Mutating a minibinder against a DUF5615 family PIN-like protein

The target was a DUF5615 family PIN-like protein from Cytophagales: MKLYLDENLSPRFRTCFDSNRFEVFTFQFMGWQGKKNGELLLLLQQEKFRGLITADQLMYSDEQLRRSGLHFFLVRSASDALPDRLSLMNRLNSFLLEHDEKLRQATASKSIVTDGIVSPDLPAGAHLVWIR

The minibinder started from this sequence: MKIDMTNMTEEQARERRRNLAKIIRNFEQSDDPELRAISDKAAIAELKEKWKAAKAAGEPLDKSEFYRLYDAFHKGYEAYLAQ

This is the structural model for those sequences.
């Protein structure tokens, strides 16, 4: 599955994902420095990406994501510490492996991976918010 | 990053070759000299010349040589990220 690691996440995080199942691309690979919002969604569609991993939800409405044909993975952490961010990436990898077949068959989805400190209404874990 | 070969069609194989070619060009044209230098590493440079020769002959690069190039390039990038 072809996934894009958004520029707001360290390119180092690409190594956290199972390379047998997932092809994780960075902004350096694509030459997409500063690409964001609707422009990024169009580029992802043109290059036949299946998913976007990002730390920033504010750029995309659920309606935009449902129309995008993409799997959206929001990573939310209350900590800037590298070990905590790596732990969240490893949790996302486990979530991807668990849902691999379901995600491959679906058109679009939204998931949130969090340590629970950022939002009291969303417990720590990986959450499938919706799948289409 | 490894390529999963068990489910790859001819079209998927062509797309992965196009993607790697785009990535290599993007790194060669980067403003970052360390990214540009990845393509100049001896193992990568050798396989790039073989790929150029295969294209000139109207043939795809040998499958095992493509995977060696793919792997060597991604390992060079991972080393760059780890510094």
């Amino acid at each position: 599955m072809k996934l894009y690691l958004d520029e707001n996440l360290s390119p180092r995080f690409r190594t956290c994902f199972d390379s047998n199942r997932f092809e994780v691309f960075t902004f350096q690979f694509m030459g997409w420095q500063g690409k964001k919002n609707g422009e990024l969604l169009l580029l992802l569609q043109q290059e036949k990406f299946r998913g976007l991993i990002t730390a920033d939800q504010l750029m995309y409405s659920d309606e935009q994501l449902r129309r995008s044909g993409l799997h959206f993975f929001l990573v939310r952490s209350a900590s800037d510490a590298l070990p905590d961010r790596l732990s969240l990436m490893n949790r996302l990898n486990s979530f991807l492996l668990e849902h691999d077949e379901k995600l491959r068959q679906a058109t679009a989805s939204k998931s949130i991976v969090t340590d629970g400190i950022v939002s009291p209404d969303l417990p720590a874990g990986a959450h499938l918010v919706w799948i289409r | 990053m490894k390529i999963d070969m068990t489910n790859m069609t001819e079209e998927q194989a062509r797309e992965r070759r196009r993607n790697l070619a785009k990535i290599i060009r993007n790194f060669e044209q980067s403003d970052d000299p360390e990214l540009r230098a990845i393509s100049d590493k001896a193992a990568i440079a050798e396989l790039k010349e073989k790929w150029k020769a295969a294209k000139a002959a109207g043939e795809p690069l040998d499958k095992s040589e493509f995977y060696r190039l793919y792997d060597a390039f991604h390992k060079g990038y991972e080393a760059y990220l780890a510094q």

All structures and binding effects here were computed predictions, not measurements.

Mutant 1. Glycine in place of the binder's Ile23 made for a far better predicted binder. In helix 1, the isoleucine had rested against target Phe29, which glycine hardly reached. Elsewhere, the binder's N terminus traded target Glu23 for Arg14, Thr15 and Ser19, and helix 4 lost some packing. Removing bulk may have let the binder settle differently, though the contacts did not clearly explain so large a gain. This became the parent sequence.

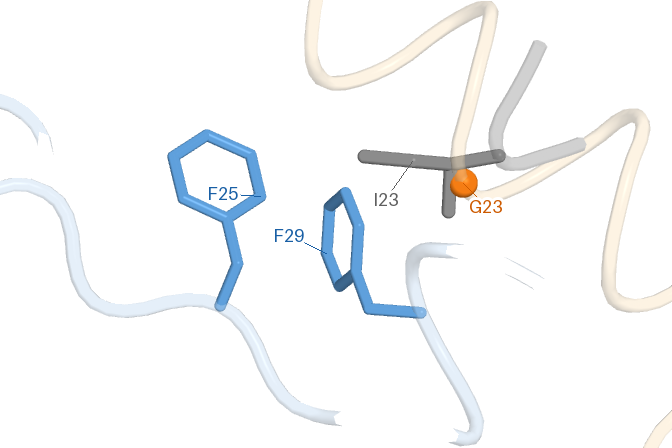
Glycine in place of Ile23 near target Phe25 and Phe29, with the old side chain in gray, the new residue in orange and target residues in blue. In every panel, a dashed line is a polar contact in that particular model; the discussion ignores those that don't recur across predictions.

Mutant 2. With aspartate in place of Glu78, the binder was predicted to hold the target more tightly. In the parent sequence, this helix 4 glutamate had simply leaned on target Thr15. Aspartate kept that contact and formed a salt bridge with target Arg14, so the shorter side chain probably positioned its charge better. Binder Glu15, Tyr70 and His74 also picked up target Lys2, Glu23 and Phe29, respectively, while the recent N-terminal contacts disappeared. The mutation was carried forward.

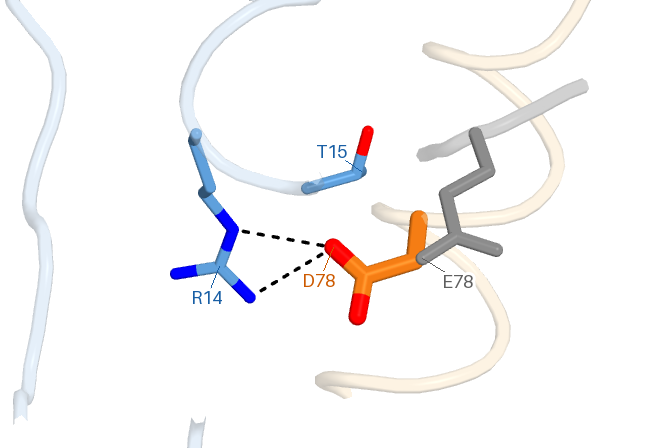
Aspartate in place of Glu78, beside target Arg14 and Thr15.

Mutant 3. For methionine in place of Asn19, the prediction was essentially no change in affinity. The helix 1 asparagine had hydrogen-bonded to target Lys2 and touched target Phe25. Methionine gave up the hydrogen bond and lay against the target's Lys2, Phe25 and Met30, perhaps an even trade of polar contact for nonpolar packing. The parent sequence stayed as it was.

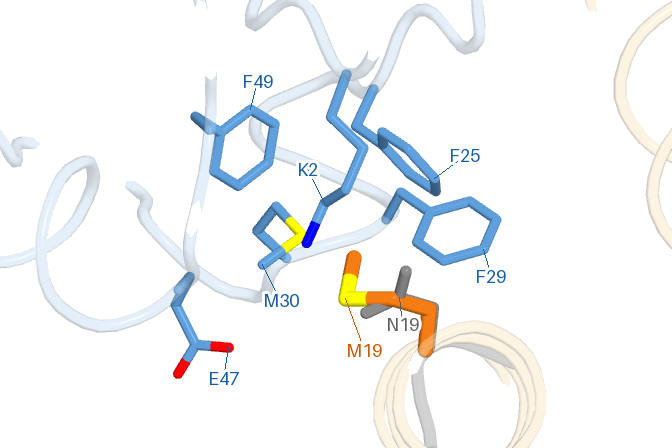
Methionine in place of Asn19, among target Lys2, Phe25 and Met30.

Mutant 4. In the calculations, glutamate in place of Leu81 appeared to compromise binding severely. Near the end of helix 4, leucine had nestled against the target's Pro11, Arg12, Arg14 and Thr15. The mutant could not be placed reliably on the target. Nearby arginines might seem to invite an acid, but this patch probably needed a nonpolar group against its proline ring and the carbon portions of its side chains. The mutation was dropped.

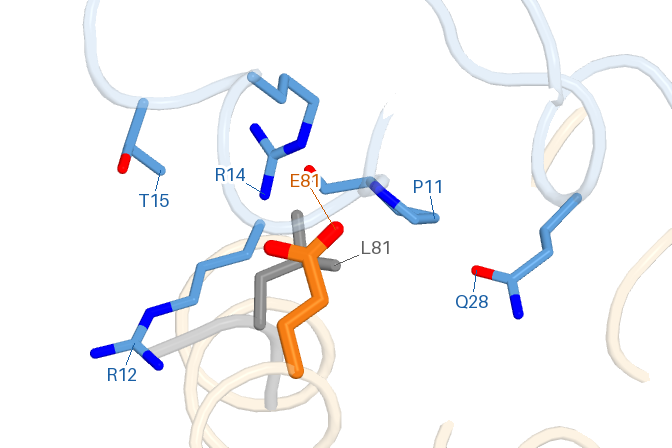
Glutamate in place of Leu81, with target Pro11, Arg12, Arg14 and Thr15.

Mutant 5. Isoleucine in place of Phe73 made for a much worse binder in the modelling. The helix 4 phenylalanine had met target Phe29, and with isoleucine no trustworthy complex emerged. Losing contact between the aromatic side chains may have mattered in this particular sequence, but there were no new contacts to check that against. The parent sequence was retained.

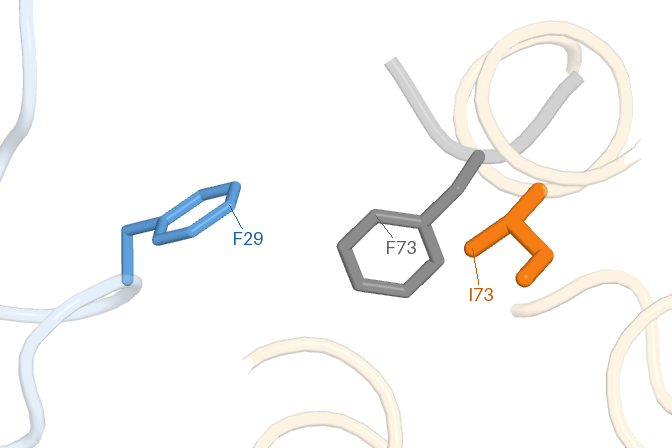
Isoleucine in place of Phe73, overlaid on the parent's pose near target Phe29.

Mutant 6. Once leucine stood in place of Asp78, the binder was expected to bind far more loosely. Leucine still touched target Thr15 but could not form the salt bridge to target Arg14, a likely cause of the decline. Binder Phe27 and Tyr70 also lost their partners, while new hydrogen bonds formed to target Ser19 and Asn20. Aspartate stayed.

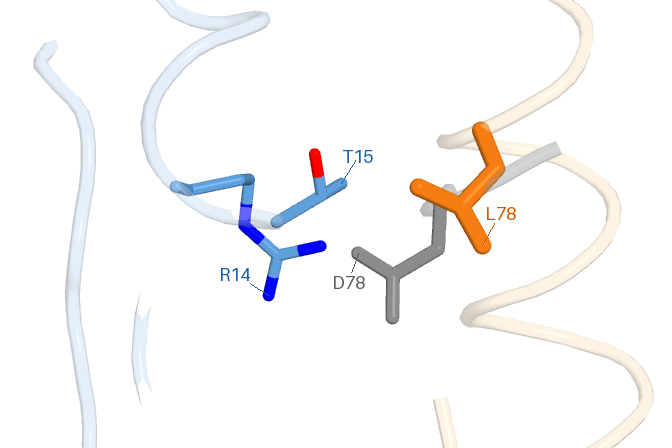
Leucine in place of Asp78, next to target Arg14 and Thr15.

Mutant 7. For methionine in place of Asn26, lysine in place of Tyr70 and glutamine in place of Asp78, the predicted outcome was a large loss of affinity. Binder Asn26 had hydrogen-bonded to the backbone of target Phe29 and Met30, and binder Tyr70 to target Glu23, while the aspartate had paired with target Arg14. No dependable binding arrangement remained. The loss could not be assigned to any one mutation, and none was kept.

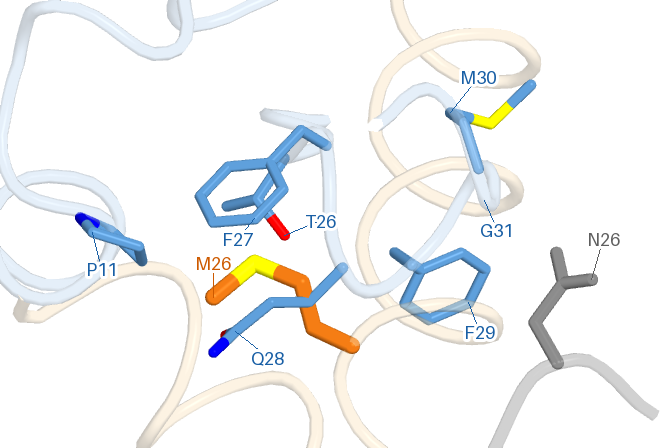
Methionine in place of Asn26, superimposed on the parent's pose by target Phe29, Met30 and Gly31.

Mutant 8. Isoleucine in place of Glu15, methionine in place of Phe27 and isoleucine in place of Tyr77 together appeared to weaken computed binding greatly. The glutamate had paired with target Lys2, and the phenylalanine had covered target Gln28 and Phe29. The tyrosine, in helix 4, had lain across the target's Arg14, Thr26, Gln28 and Phe29. With a charge and both rings removed at once, the binder's position was uncertain and the causes were inseparable. The parent sequence stood.

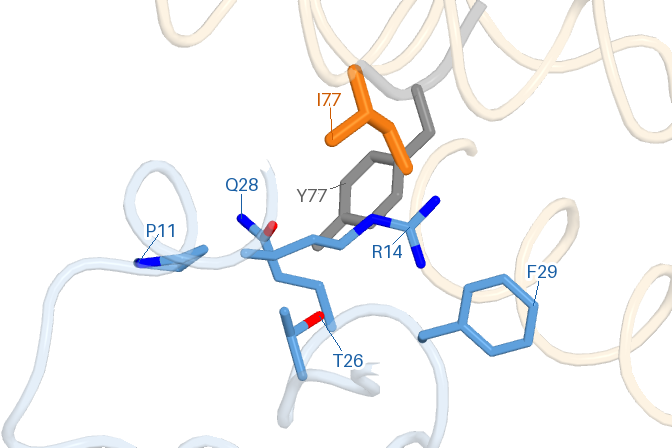
Isoleucine in place of Tyr77, laid onto the parent's pose with target Arg14, Thr26, Gln28 and Phe29.

Mutant 9. Asparagine in place of Arg16, valine in place of His74 and asparagine in place of Tyr77 made for a far poorer predicted binder. The arginine had formed a salt bridge with target Glu23, and the histidine had hydrogen-bonded to target Arg14 while touching target Phe29. No convincing complex was found. Losing these contacts, the tyrosine's broad packing, or both could have been responsible, and the mutant was set aside.

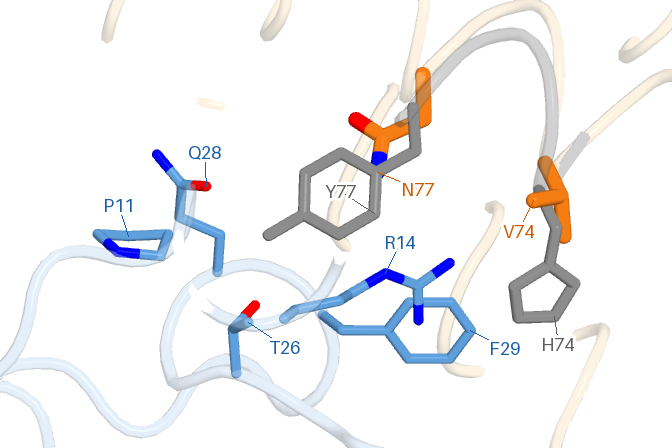
Asparagine in place of Tyr77 and valine in place of His74, overlaid on the parent's pose near target Arg14, Gln28 and Phe29.

Mutant 10. With phenylalanine in place of Tyr77, the binder was predicted to bind about as before. The hydrogen bonds to target Thr26 and Gln28 vanished, but the ring still sat against the target's Arg14, Gln28 and Phe29. That suggested the ring mattered more than its hydroxyl, although contacts elsewhere shifted too and may have compensated. The parent sequence kept tyrosine.

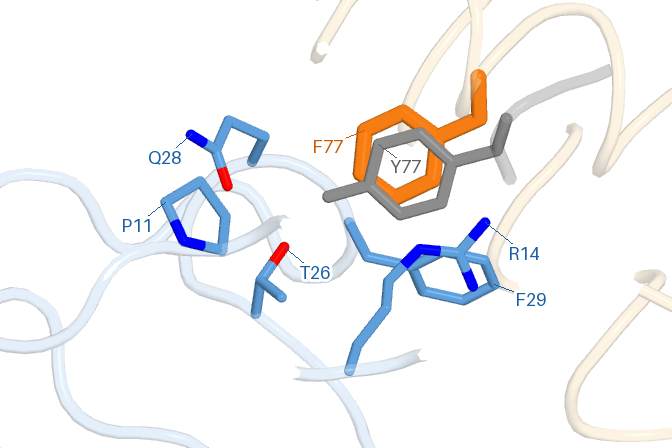
Phenylalanine in place of Tyr77, with target Arg14, Thr26, Gln28 and Phe29.

Mutant 11. For isoleucine in place of Lys22, predicted affinity was about the same. The helix 1 lysine had rested on target Met30 and paired with target Glu47. Isoleucine preserved only the packing, and binder Glu15 also lost its bridge to target Lys2. These charge pairs seemed dispensable here, as salt bridges competing with water often are. The mutation was not adopted.

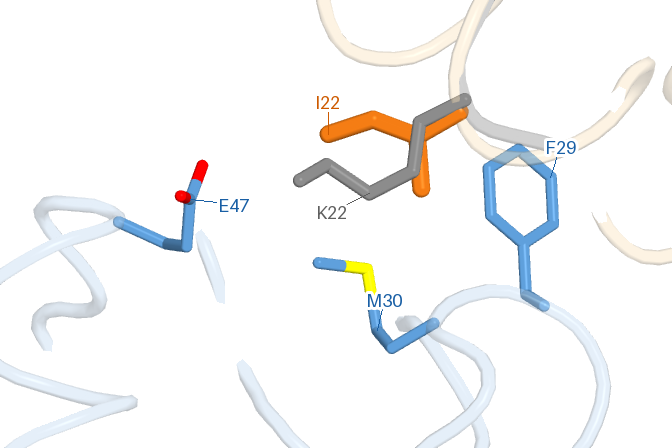
Isoleucine in place of Lys22, near target Met30 and Glu47.

Mutant 12. As modelled, aspartate in place of Glu11, leucine in place of Lys22 and serine in place of Tyr77 appeared to damage binding badly. The glutamate had only grazed target Lys48, and the lysine's position had just tolerated a nonpolar residue. Suspicion therefore fell on losing the tyrosine ring, but that was an inference, with the mutations combined and no reliable structure to inspect. All were discarded.

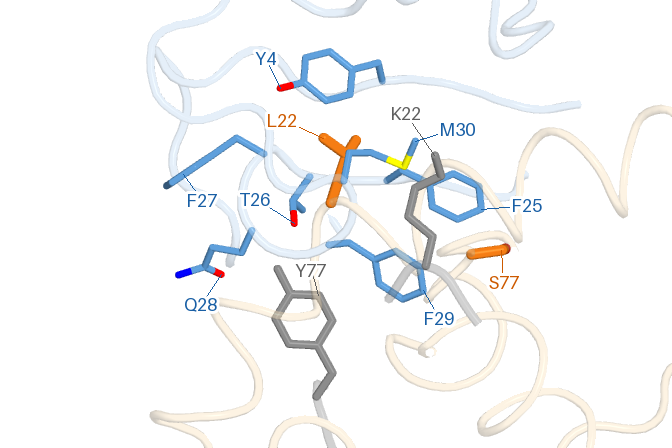
Serine in place of Tyr77 and leucine in place of Lys22, set on the parent's pose by target Thr26, Gln28, Phe29 and Met30.

Mutant 13. Tyrosine in place of Lys22, with glutamate in place of both His74 and Tyr77, made for a much weaker predicted binder. The original helix 4 rings had both contacted target Arg14 and Phe29, whereas the mutant had no well-defined position. Acids probably made poor substitutes against that phenylalanine, even with an arginine nearby, though no mutation was isolated. The parent sequence was unchanged.

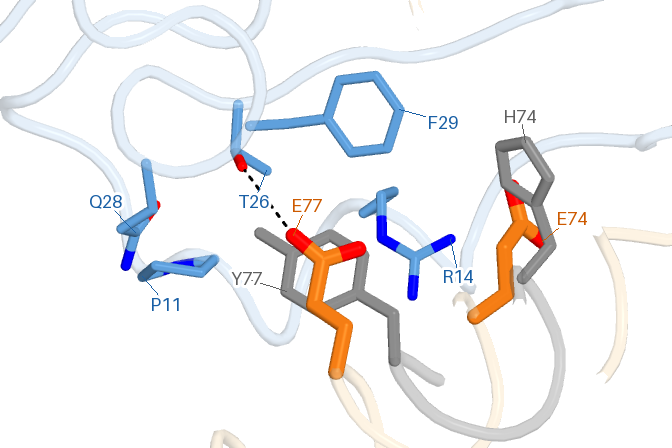
Glutamate in place of both Tyr77 and His74, near target Arg14, Gln28 and Phe29.

Mutant 14. With alanine in place of Leu81, the binder's computed grip was far looser. Of the patch leucine had covered, alanine reached only target Pro11. Binder Tyr77 also lost its packing against target Arg14 and Phe29, and binder Lys22 against target Met30. Taken with the glutamate result, this suggested that the position needed bulk as well as nonpolar character. Leucine remained.

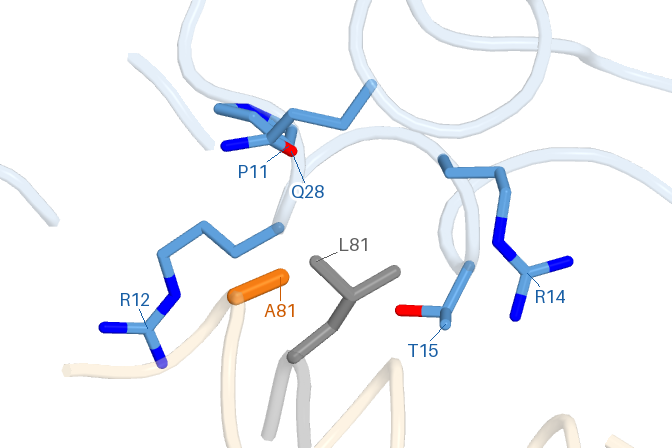
Alanine in place of Leu81, facing target Pro11, Arg12, Arg14 and Thr15.

Mutant 15. For methionine in place of Asn19, isoleucine in place of Phe73 and methionine in place of Tyr80, the predicted outcome was a gain of affinity. Binder Met19 again exchanged a hydrogen bond for packing across target Lys2, Phe25 and Met30. Binder Ile73 lost target Phe29 and had no consistent partner, while Met80, like the helix 4 tyrosine it replaced, only brushed target Gln28. Alone, the first mutation had been neutral and the second very harmful, and the third was untested. The contacts did not explain the combined gain, but this became the parent sequence.

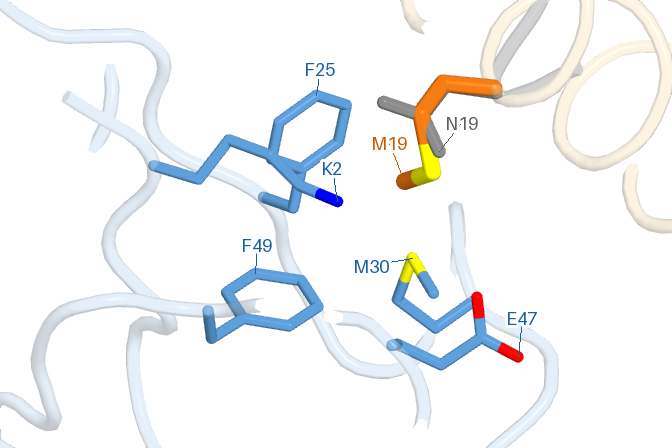
Methionine in place of Asn19, with target Lys2, Phe25, Met30 and Phe49.

Mutant 16. Asparagine in place of Met80 made for a far worse modelled binder. Methionine had scarcely reached target Gln28, yet the mutant yielded no credible complex, so direct contacts offered little explanation. Asparagine is smaller and more polar than either methionine or tyrosine, and less suited to a helix, so it may have unsettled helix 4. Methionine was kept.

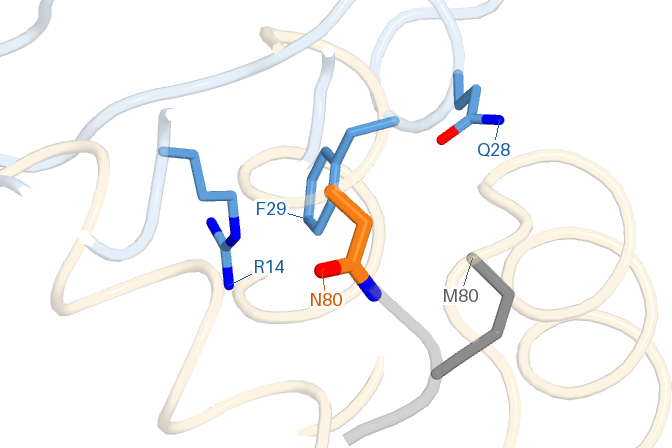
Asparagine in place of Met80, superimposed on the parent's pose near target Gln28.

Mutant 17. Once leucine was in place of Asn26, the binder was predicted to bind much more loosely. The helix 1 asparagine had hydrogen-bonded to the backbone of target Phe29 and Met30 and fitted against target Phe29 and Gly31. Leucine is similar in size, but its side chain cannot make those bonds, which plausibly explained why the mutant found no secure position. It was not carried forward.

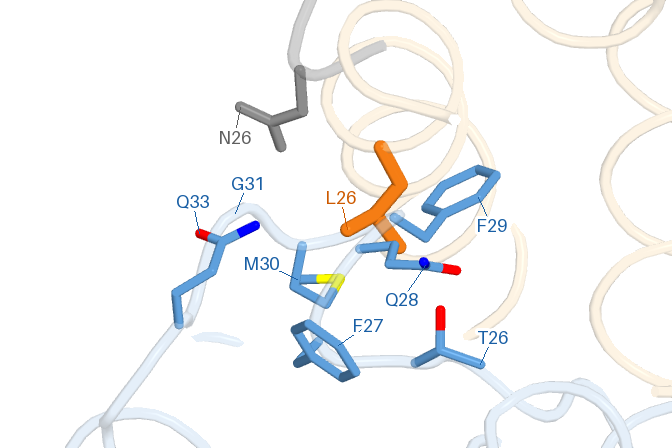
Leucine in place of Asn26, laid onto the parent's pose beside target Phe29, Met30 and Gly31.

Mutant 18. In the predictions, aspartate in place of Glu15 appeared to be neutral. The shorter helix 1 acid kept the salt bridge to target Lys2 and also packed against it, while binder Met19 reached target Phe49. Either acid seemed to serve, and the parent sequence kept glutamate.

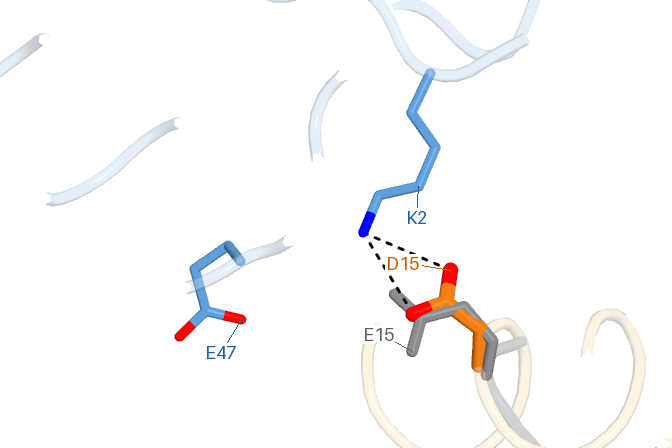
Aspartate in place of Glu15, with target Lys2 and Glu47.

The best design overall was mutant 15, with a confidently modelled interface and far better predicted binding than the start. It carried Met19, Gly23, Ile73, Asp78 and Met80 as its mutations: MKIDMTNMTEEQARERRRMLAKGIRNFEQSDDPELRAISDKAAIAELKEKWKAAKAAGEPLDKSEFYRLYDAIHKGYDAMLAQ

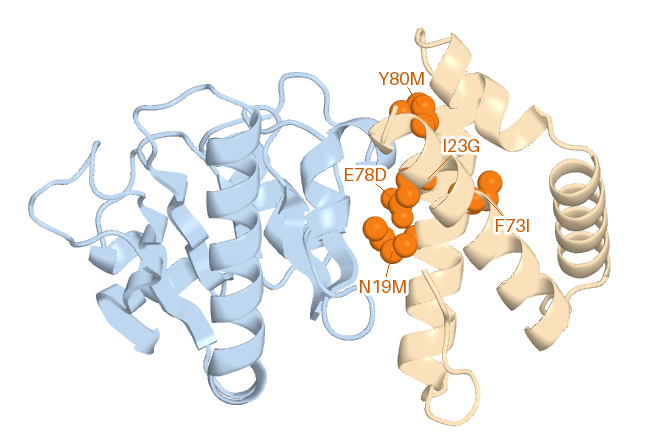
The whole final complex, with the target in pale blue, the binder in pale orange and side chains that differ from the start as orange spheres.

So what did this target want from a binder? On helix 4, the predictions favored an aromatic ring at position 77 against target Arg14, Gln28 and Phe29, with the hydroxyl optional. They preferred a short acid at 78 to pair with target Arg14, and a bulky nonpolar residue at 81 over target Pro11 and Arg12. On helix 1, they favored asparagine at 26 to bond with the target's backbone, and glycine over isoleucine at 23. Binder positions 15, 19 and 22 were more forgiving.

The predictions argued against shrinking Leu81 or making it acidic, against leucine at binder position 26 or 78, and against asparagine at 80. Every mutant without a ring at 77 also fared far worse, although each carried other mutations. Isoleucine at 73 was tolerated only alongside methionines at 19 and 80, so the predictions supported those mutations as a set.